Fitting a nanobody to a putative pterin-4-alpha-carbinolamine dehydratase

A protein surface that mixes hydrophobic side chains, charges and exposed backbone is awkward to cover, because burying its greasy parts also strips water from their polar neighbours. Our target, a putative pterin-4-alpha-carbinolamine dehydratase from Gammaproteobacteria, presents such a surface where a helix runs through a loop into a strand. Every structure and outcome here comes from computation rather than measurement.

The target sequence is: MTELAQMKCEACQADAPKVTDAELAELIRMIPDWGVEVRDGIMQLERVYKFKNFKLAMEFTNKLADLAEEEFHHPGILTEWGKVTVTWWSHSIKGLHRNDFIMAAKTDQLLD

The starting nanobody, numbered sequentially rather than by an antibody scheme, is: QVQLQESGGGLVQAGGSLRLSCTTSGFTSSIGFISWFRQAPGEEREFVGRILSGDGSTRYADSVKGRFTISRDNAKNTFYLQMNSLKTEDTAVYYCAALDVALAEYYWGQGTQVTVSS

This is the structural model for those sequences.
């Protein structure tokens, strides 16, 4: 259980700064299975979760949807047979906020 | 002028070892991390591992964990991928890439071929 997974998301104002180089380095260590993608100039956290079949992938997807509603912060989710691809980023700032790392850590805990 | 150049690829027998180098130049802002990727013919590019520029922490894909090690020289402009216990499935073009967080950009090398024969 990572320290991030215990934290609550904070309000993210439209002018909040994106994470810095130093913040990224610190936060990504706490979610080591996540990568960083850049799409259209927007940094995103991404992880692919693998499952034995589509049923298990959908069960994970539904747990993630519930988490997103509880925290009122929502990810990209692509569910396929045997895998779920999850992306976190903050639309209001078009990039990464500390909340995205918190949600990534909480997403990992859904595997338990 | 931002450049990454891989070197050290070649032909090696299964069970052998090889060390790849990634030389970086032209960066004016700090690099967040350096990553190694590989791509076999007809396959998607696959993450191999990364090293954080700040504290040197590493992360490896499960397929290479325990066999591959990423390190950095004292001058901090050359990064290495030490590959041990090589298998034929490790055959690929290996790329290094650097993430510039401030610009939200990845910079990629040209790649170096590693071929593992049985």
């Amino acid at each position: 259980m990572t320290e991030l997974a215990q934290m609550k998301c904070e309000a993210c104002q439209a002018d909040a700064p994106k994470v810095t180089d130093a913040e990224l380095a610190e936060l990504i260590r706490m979610i080591p299975d996540w990568g960083v993608e850049v799409r259209d100039g927007i940094m995103q956290l991404e992880r692919v979760y693998k499952f034995k079949n589509f049923k298990l992938a959908m069960e994970f997807t539904n747990k993630l949807a519930d988490l997103a509603e509880e925290e009122f912060h929502h990810p990209g989710i692509l569910t396929e047979w045997g895998k779920v691809t999850v992306t976190w980023w903050s639309h209001s700032i078009k990039g990464l906020h500390r909340n995205d790392f918190i949600m990534a850590a909480k997403t990992d805990q859904l595997l338990d | 002028q931002v450049q990454l150049q891989e070197s050290g690829g070649g032909l090696v027998q299964a069970g052998g070892s090889l060390r790849l180098s990634c030389t970086t130049s032209g960066f004016t802002s700090s690099i967040g991390f350096i990553s190694w990727f590989r791509q076999a013919p007809g396959e998607e590019r696959e993450f191999v591992g990364r090293i954080l520029s700040g504290d040197g922490s590493t992360r490896y894909a499960d397929s290479v964990k325990g066999r591959f090690t990423i390190s950095r020289d004292n001058a901090k402009n050359t990064f290495y991928l030490q590959m041990n216990s090589l298998k034929t499935e490790d055959t690929a073009v290996y790329y290094c890439a650097a993430l510039d967080v401030a610009l939200a950009e990845y910079y990629w090398g040209q790649g170096t071929q590693v071929t593992v024969s049985s």

The binder uses all three of its variable loops, the CDRs. In CDR1, Ser30 hydrogen-bonds to target Asp21. CDR2 meets the end of the target's helix and the following loop, from Ile28 to Trp34, while CDR3 lies over target Leu24, Val36 and Met43. This design is our first lead.

The first variant combines R50Y, V101Q and A104Y. Binder Arg50, in CDR2, hydrogen-bonds to the backbone of target Trp34. In CDR3, Val101 rests against target Asp21, Leu24 and Met43, and Ala104 against the same methionine. The predicted effect on binding is negative, so the starting design stays. No reliable bound structure emerges, and we cannot tell which mutation is responsible.

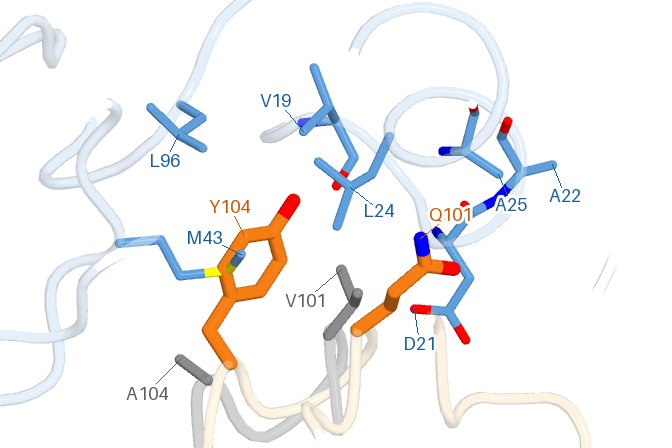
V101Q and A104Y are overlaid on the earlier pose near target Asp21, Leu24 and Met43, with old side chains gray, new ones orange and target residues blue. Only one of the repeated predictions is pictured each time, with dashes for its possible hydrogen bonds; the text goes by what most predictions agree on, which may be fewer bonds.

Next, D55S changes a CDR2 aspartate that forms a salt bridge with Arg29 on the target helix. Judged against the current lead, the variant's predicted hold is looser, and it is set aside. Its placement on the target is uncertain, but a neutral serine cannot pair charges with arginine, which plausibly explains the loss.

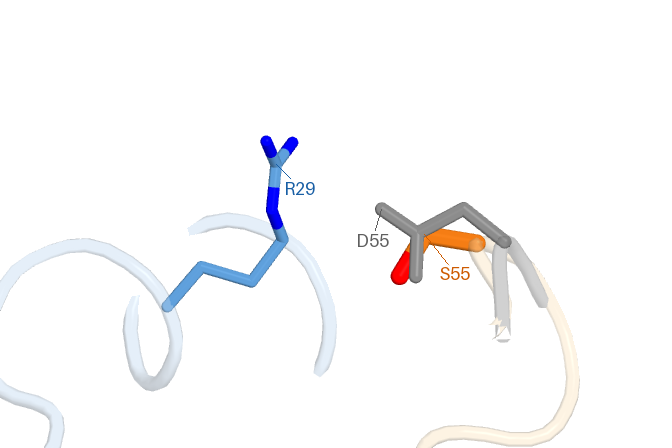
D55S is overlaid on the earlier pose beside target Arg29.

S57F replaces a CDR2 serine that only grazes target Arg29. When it is introduced, predicted binding improves greatly, and the variant becomes the current lead. Binder Phe57 now lies against that arginine. An aromatic ring offers a broad face to arginine's flat charged group and hydrocarbon stem, which probably supplies contact that serine is too small to make.

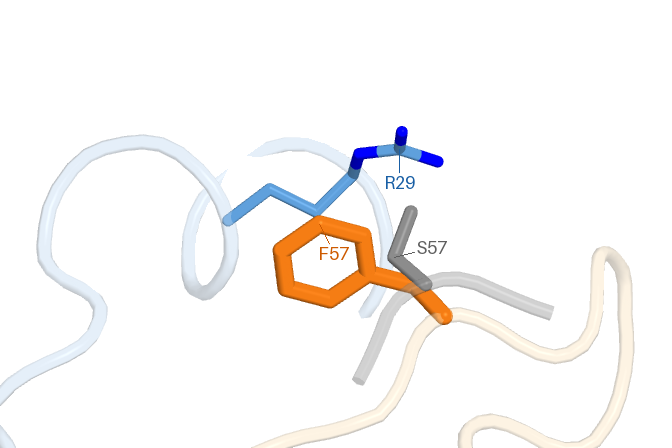
S57F is shown with target Arg29.

Now consider G32A, D100V and Y106Q together. Gly32 in CDR1 and Asp100 in CDR3 have no lasting target contact, while Tyr106 in CDR3 hydrogen-bonds to the backbone of target Val36 and leans on Val38. Adding these mutations should make binding tighter, and all three are carried forward. Binder Ala32 brushes target Leu24, binder Val100 stays clear, and binder Gln106 only skims the strand. Elsewhere, binder Ser30 regains its hydrogen bond to target Asp21, and framework Glu44 forms a salt bridge with target Lys83. The benefit may be indirect, and no single mutation can be credited.

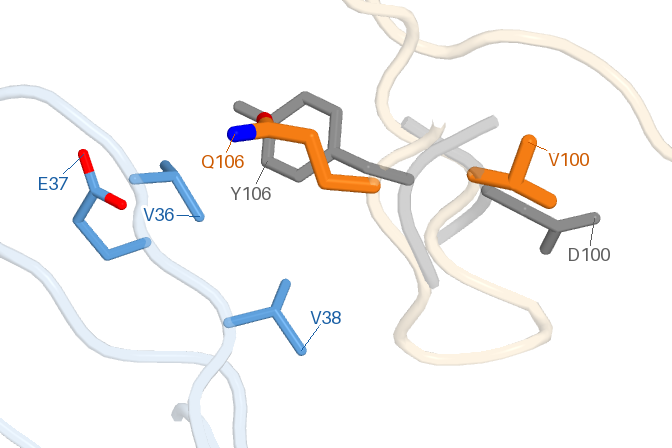
Y106Q and D100V are shown with target Val36, Glu37 and Val38.

L99I alters a CDR3 leucine that sits against target Val36 and Met43. Its computed effect on binding is negative, so leucine is retained. Ile99 keeps target Met43 but loses Val36, and binder Ala104 leaves the methionine, although binder Gln106 gains packing and a backbone hydrogen bond at target Val38. Both side chains are hydrophobic, so the position of the branch probably decides the fit.

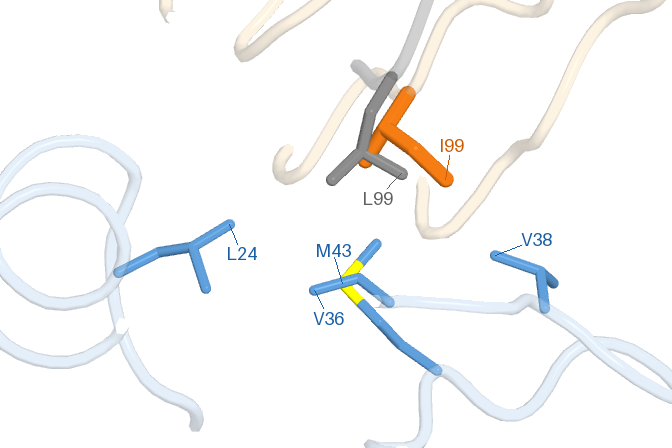
L99I is shown among target Leu24, Val36, Val38 and Met43.

Another variant pairs R50K with D55F. In the current lead, binder Arg50 hydrogen-bonds to the backbone of target Pro32 and Trp34, and binder Asp55 pairs with target Arg29. Against that lead, the modelled hold is far looser, and the pair is dropped. There is no dependable pose to inspect. Lysine lacks arginine's spread of hydrogen-bond donors and phenylalanine has no charge, so either mutation could contribute.

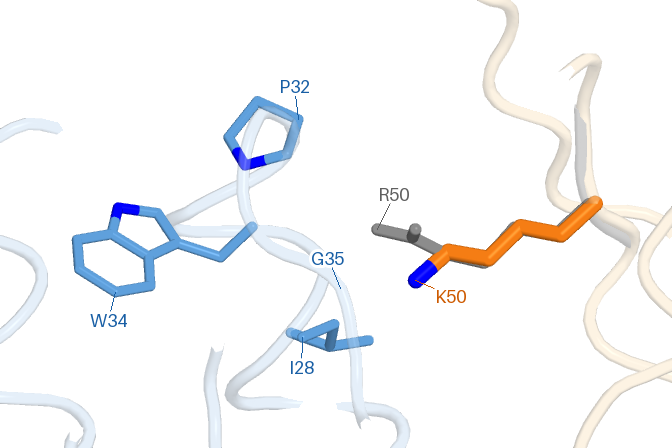
R50K is overlaid on the earlier pose near target Ile28, Pro32 and Trp34.

L52D comes with E105I. Leu52 in CDR2 nestles against target Ala25, Ile28 and Arg29, while Glu105 in CDR3 just reaches target Val38. When both enter the current lead, predicted binding declines, and neither is kept. Asp52 makes a salt bridge with target Arg29 in place of leucine's packing, and binder Ile105 remains peripheral. Binder Phe33 also loses target Val36, and binder Arg50 its bond to target Pro32. A new charge pair seems poor payment for uncovering a hydrophobic patch, though L52D is not tested alone.

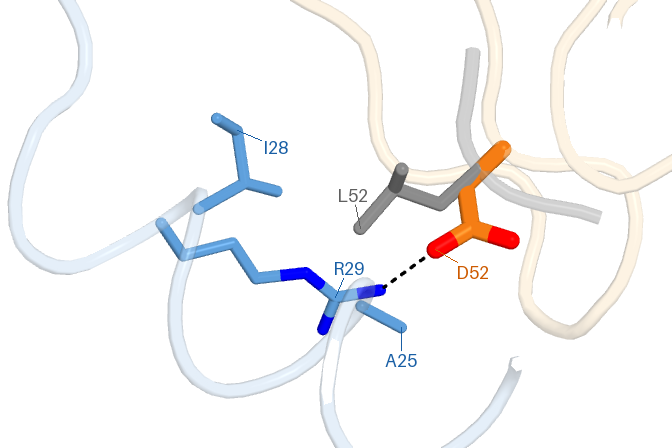
L52D is shown with target Ala25, Ile28 and Arg29.

G54S gives a side chain to a CDR2 glycine with no persistent target contact. Adding it should leave binding about the same, and the current lead stands. Ser54 lightly touches target Ala25 and Arg29, apparently too little to matter.

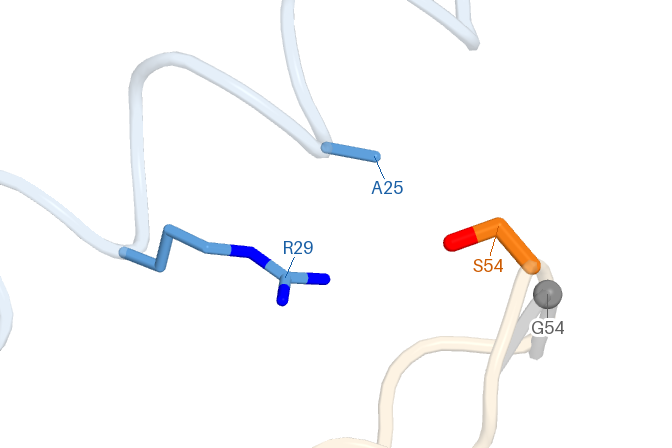
G54S is shown near target Ala25 and Arg29.

Take F33I with S53T. Phe33 in CDR1 presses on target Leu24 and Val36, whereas Ser53 in CDR2 has no regular partner. The predicted effect on binding is positive, and this variant becomes the current lead. Ile33 only grazes target Leu24, and binder Thr53 still makes no lasting contact. The contacts do not explain the gain, which belongs to the pair.

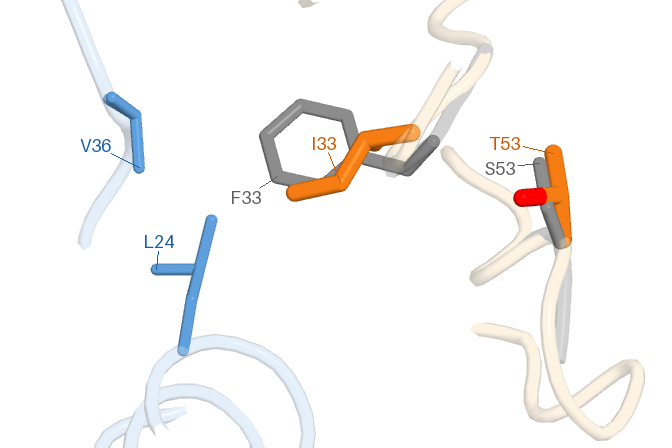
F33I and S53T are shown with target Leu24 and Val36.

A32R changes a CDR1 alanine that now brushes target Asp21. Compared with the current lead, the expected hold is much looser, so alanine stays. Arg32 lies against that aspartate and forms a salt bridge with it, but binder Ser30 loses its hydrogen bond there, and binder Ala104 parts from target Met43. The long side chain probably makes room for itself by disturbing the wider interface.

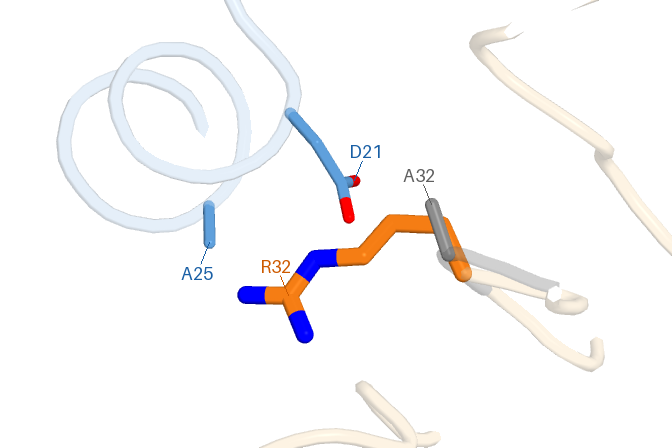
A32R is shown beside target Asp21 and Ala25.

A104Y and E105Y alter neighbours in CDR3, where the alanine rests on target Met43 and the glutamate skims target Val38. With both introduced, computed binding declines, and the current lead is unchanged. Tyr104 contacts target Lys18 and Met43, binder Tyr105 stays marginal, and framework Arg45 gains a salt bridge to target Glu37. These added contacts do not account for the decline, although two rings may be hard to accommodate here.

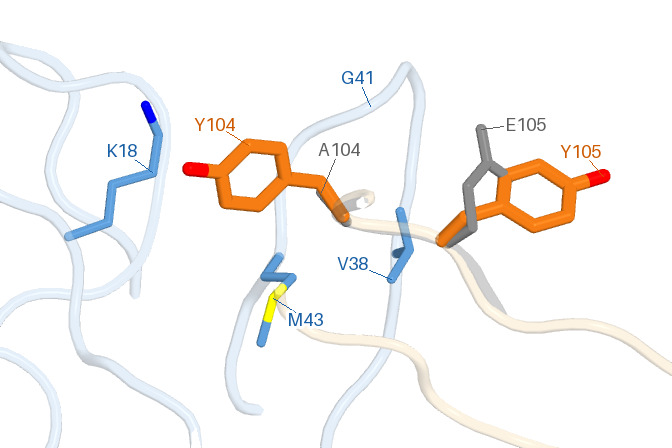
A104Y and E105Y are shown with target Lys18, Val38 and Met43.

R50T changes only the CDR2 arginine that bonds to the backbone of target Pro32 and Trp34. This mutation should make binding much weaker, and it is discarded. Thr50 has no sustained target contact. Binder Arg59 picks up the target's Trp34 backbone but loses its salt bridge to Asp33. Binder Ser30 and Leu52 lose target Asp21 and Arg29 respectively, while framework Arg45 pairs with target Glu37. We can infer that the reach and donor groups of binder Arg50 help position the whole nanobody.

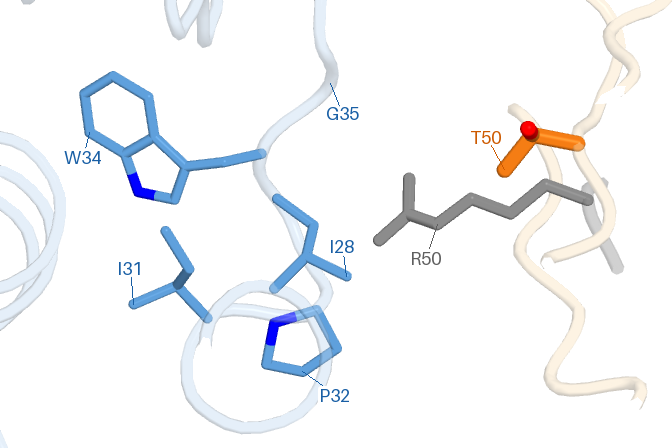
R50T is shown with target Ile28, Pro32 and Trp34.

I34V is paired with F57D. Ile34 in CDR1 makes no consistent target contact, and Phe57 in CDR2 covers target Arg29. The modelled effect on binding is negative, and neither mutation goes forward. Asp57 still lies against the arginine but forms no salt bridge, and binder Arg50 loses its bonds to target Pro32 and Trp34. Together with S57F, this suggests that a ring suits the position better than a small polar group, though I34V may contribute.

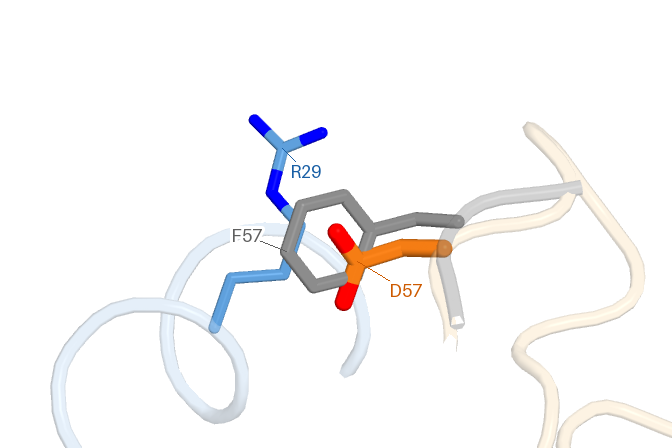
F57D is shown beside target Arg29.

Now combine A32L, R50Q and L99F. Binder Ala32 lightly meets target Asp21, binder Arg50 bonds to the target loop's backbone, and binder Leu99 rests on target Val36. Judged against the current lead, the predicted hold is far looser, and the variant is dropped. It yields no trustworthy pose. The result agrees with earlier single mutations at all three positions, but their shares cannot be separated.

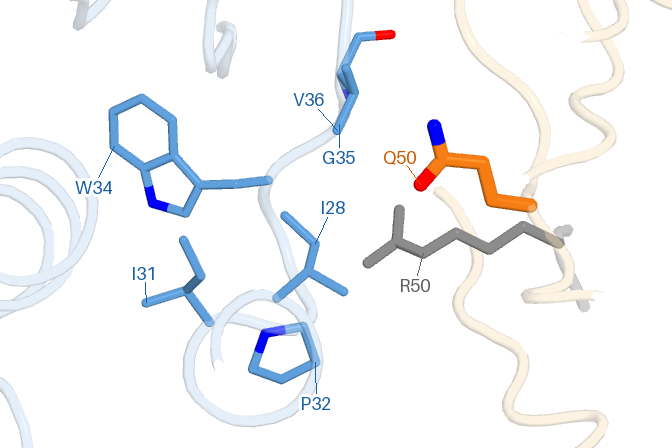
R50Q is shown near target Pro32, Trp34 and Val36.

A102E and E105R change CDR3 residues that graze target Asp21 and Val38 respectively. When they are introduced, predicted binding holds roughly steady, and the current lead is kept. The new side chains touch the same partners just as lightly, so their charges probably remain in water.

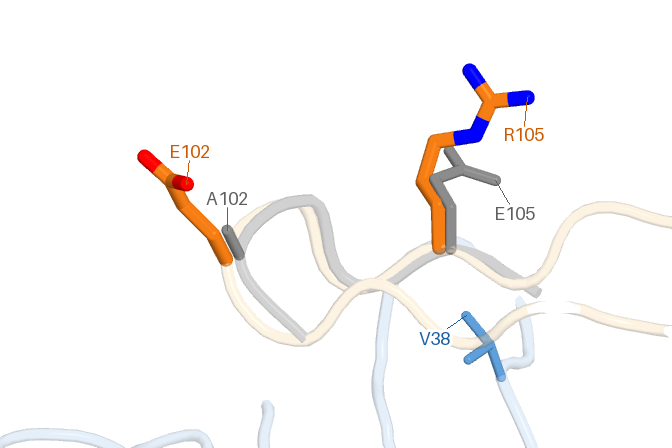
A102E and E105R are shown with target Val38.

Q106R replaces a CDR3 glutamine that, in the current lead, lies against target Val38. Adding it should make little difference to binding, and glutamine stays. Arg106 hydrogen-bonds to the backbone of target Val36 and forms a salt bridge with Glu37. Those gains may be offset by lost packing and the cost of removing water from charged groups.

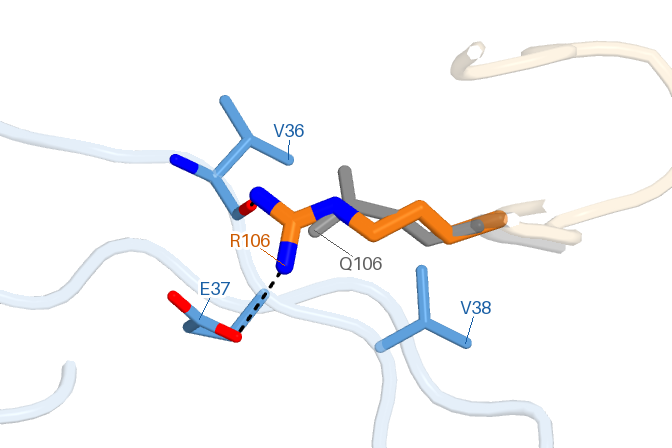
Q106R is shown with target Val36, Glu37 and Val38.

The best design overall carries G32A, F33I, S53T, S57F, D100V and Y106Q. Its interface is modelled with confidence, and it is predicted to bind far better than the starting nanobody.

Its sequence is: QVQLQESGGGLVQAGGSLRLSCTTSGFTSSIAIISWFRQAPGEEREFVGRILTGDGFTRYADSVKGRFTISRDNAKNTFYLQMNSLKTEDTAVYYCAALVVALAEQYWGQGTQVTVSS

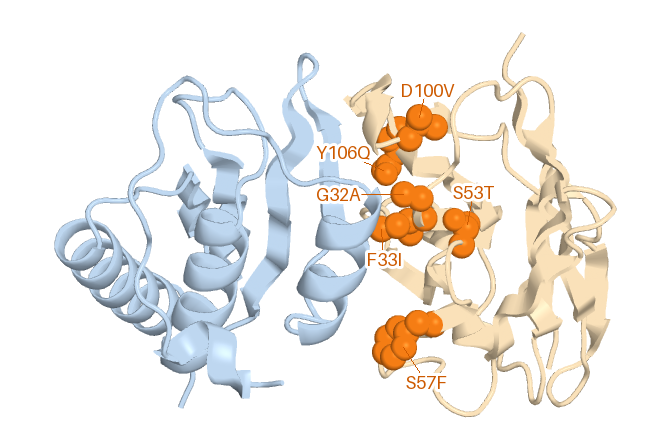
The final complex is shown with the target pale blue, the binder pale orange and the side chains that differ from the start as orange spheres.

For this target, the predictions favor a CDR2 that holds the loop with polar groups and covers the helix mainly with hydrophobic ones. Binder Arg50 supplies hydrogen bonds to the backbone of target Pro32 and Trp34, supported by binder Arg59, which pairs with target Asp33 but is never varied. Target Arg29 is best met by an aromatic ring at binder position 57 and an acid at 55, with hydrophobic Leu52 alongside them on the helix.

Over target Val36 and Met43, the predictions favor compact hydrophobic packing from CDR3: leucine rather than isoleucine at 99 and, on evidence from combined mutations only, valine at 101 and alanine at 104. Binder position 32 is best kept small, leaving Ser30 free to bond to target Asp21, while binder positions 54, 102, 105 and 106 appear more tolerant. Avoid replacing binder Arg50, adding bulk at 32 or 104, or giving up established packing for a new salt bridge.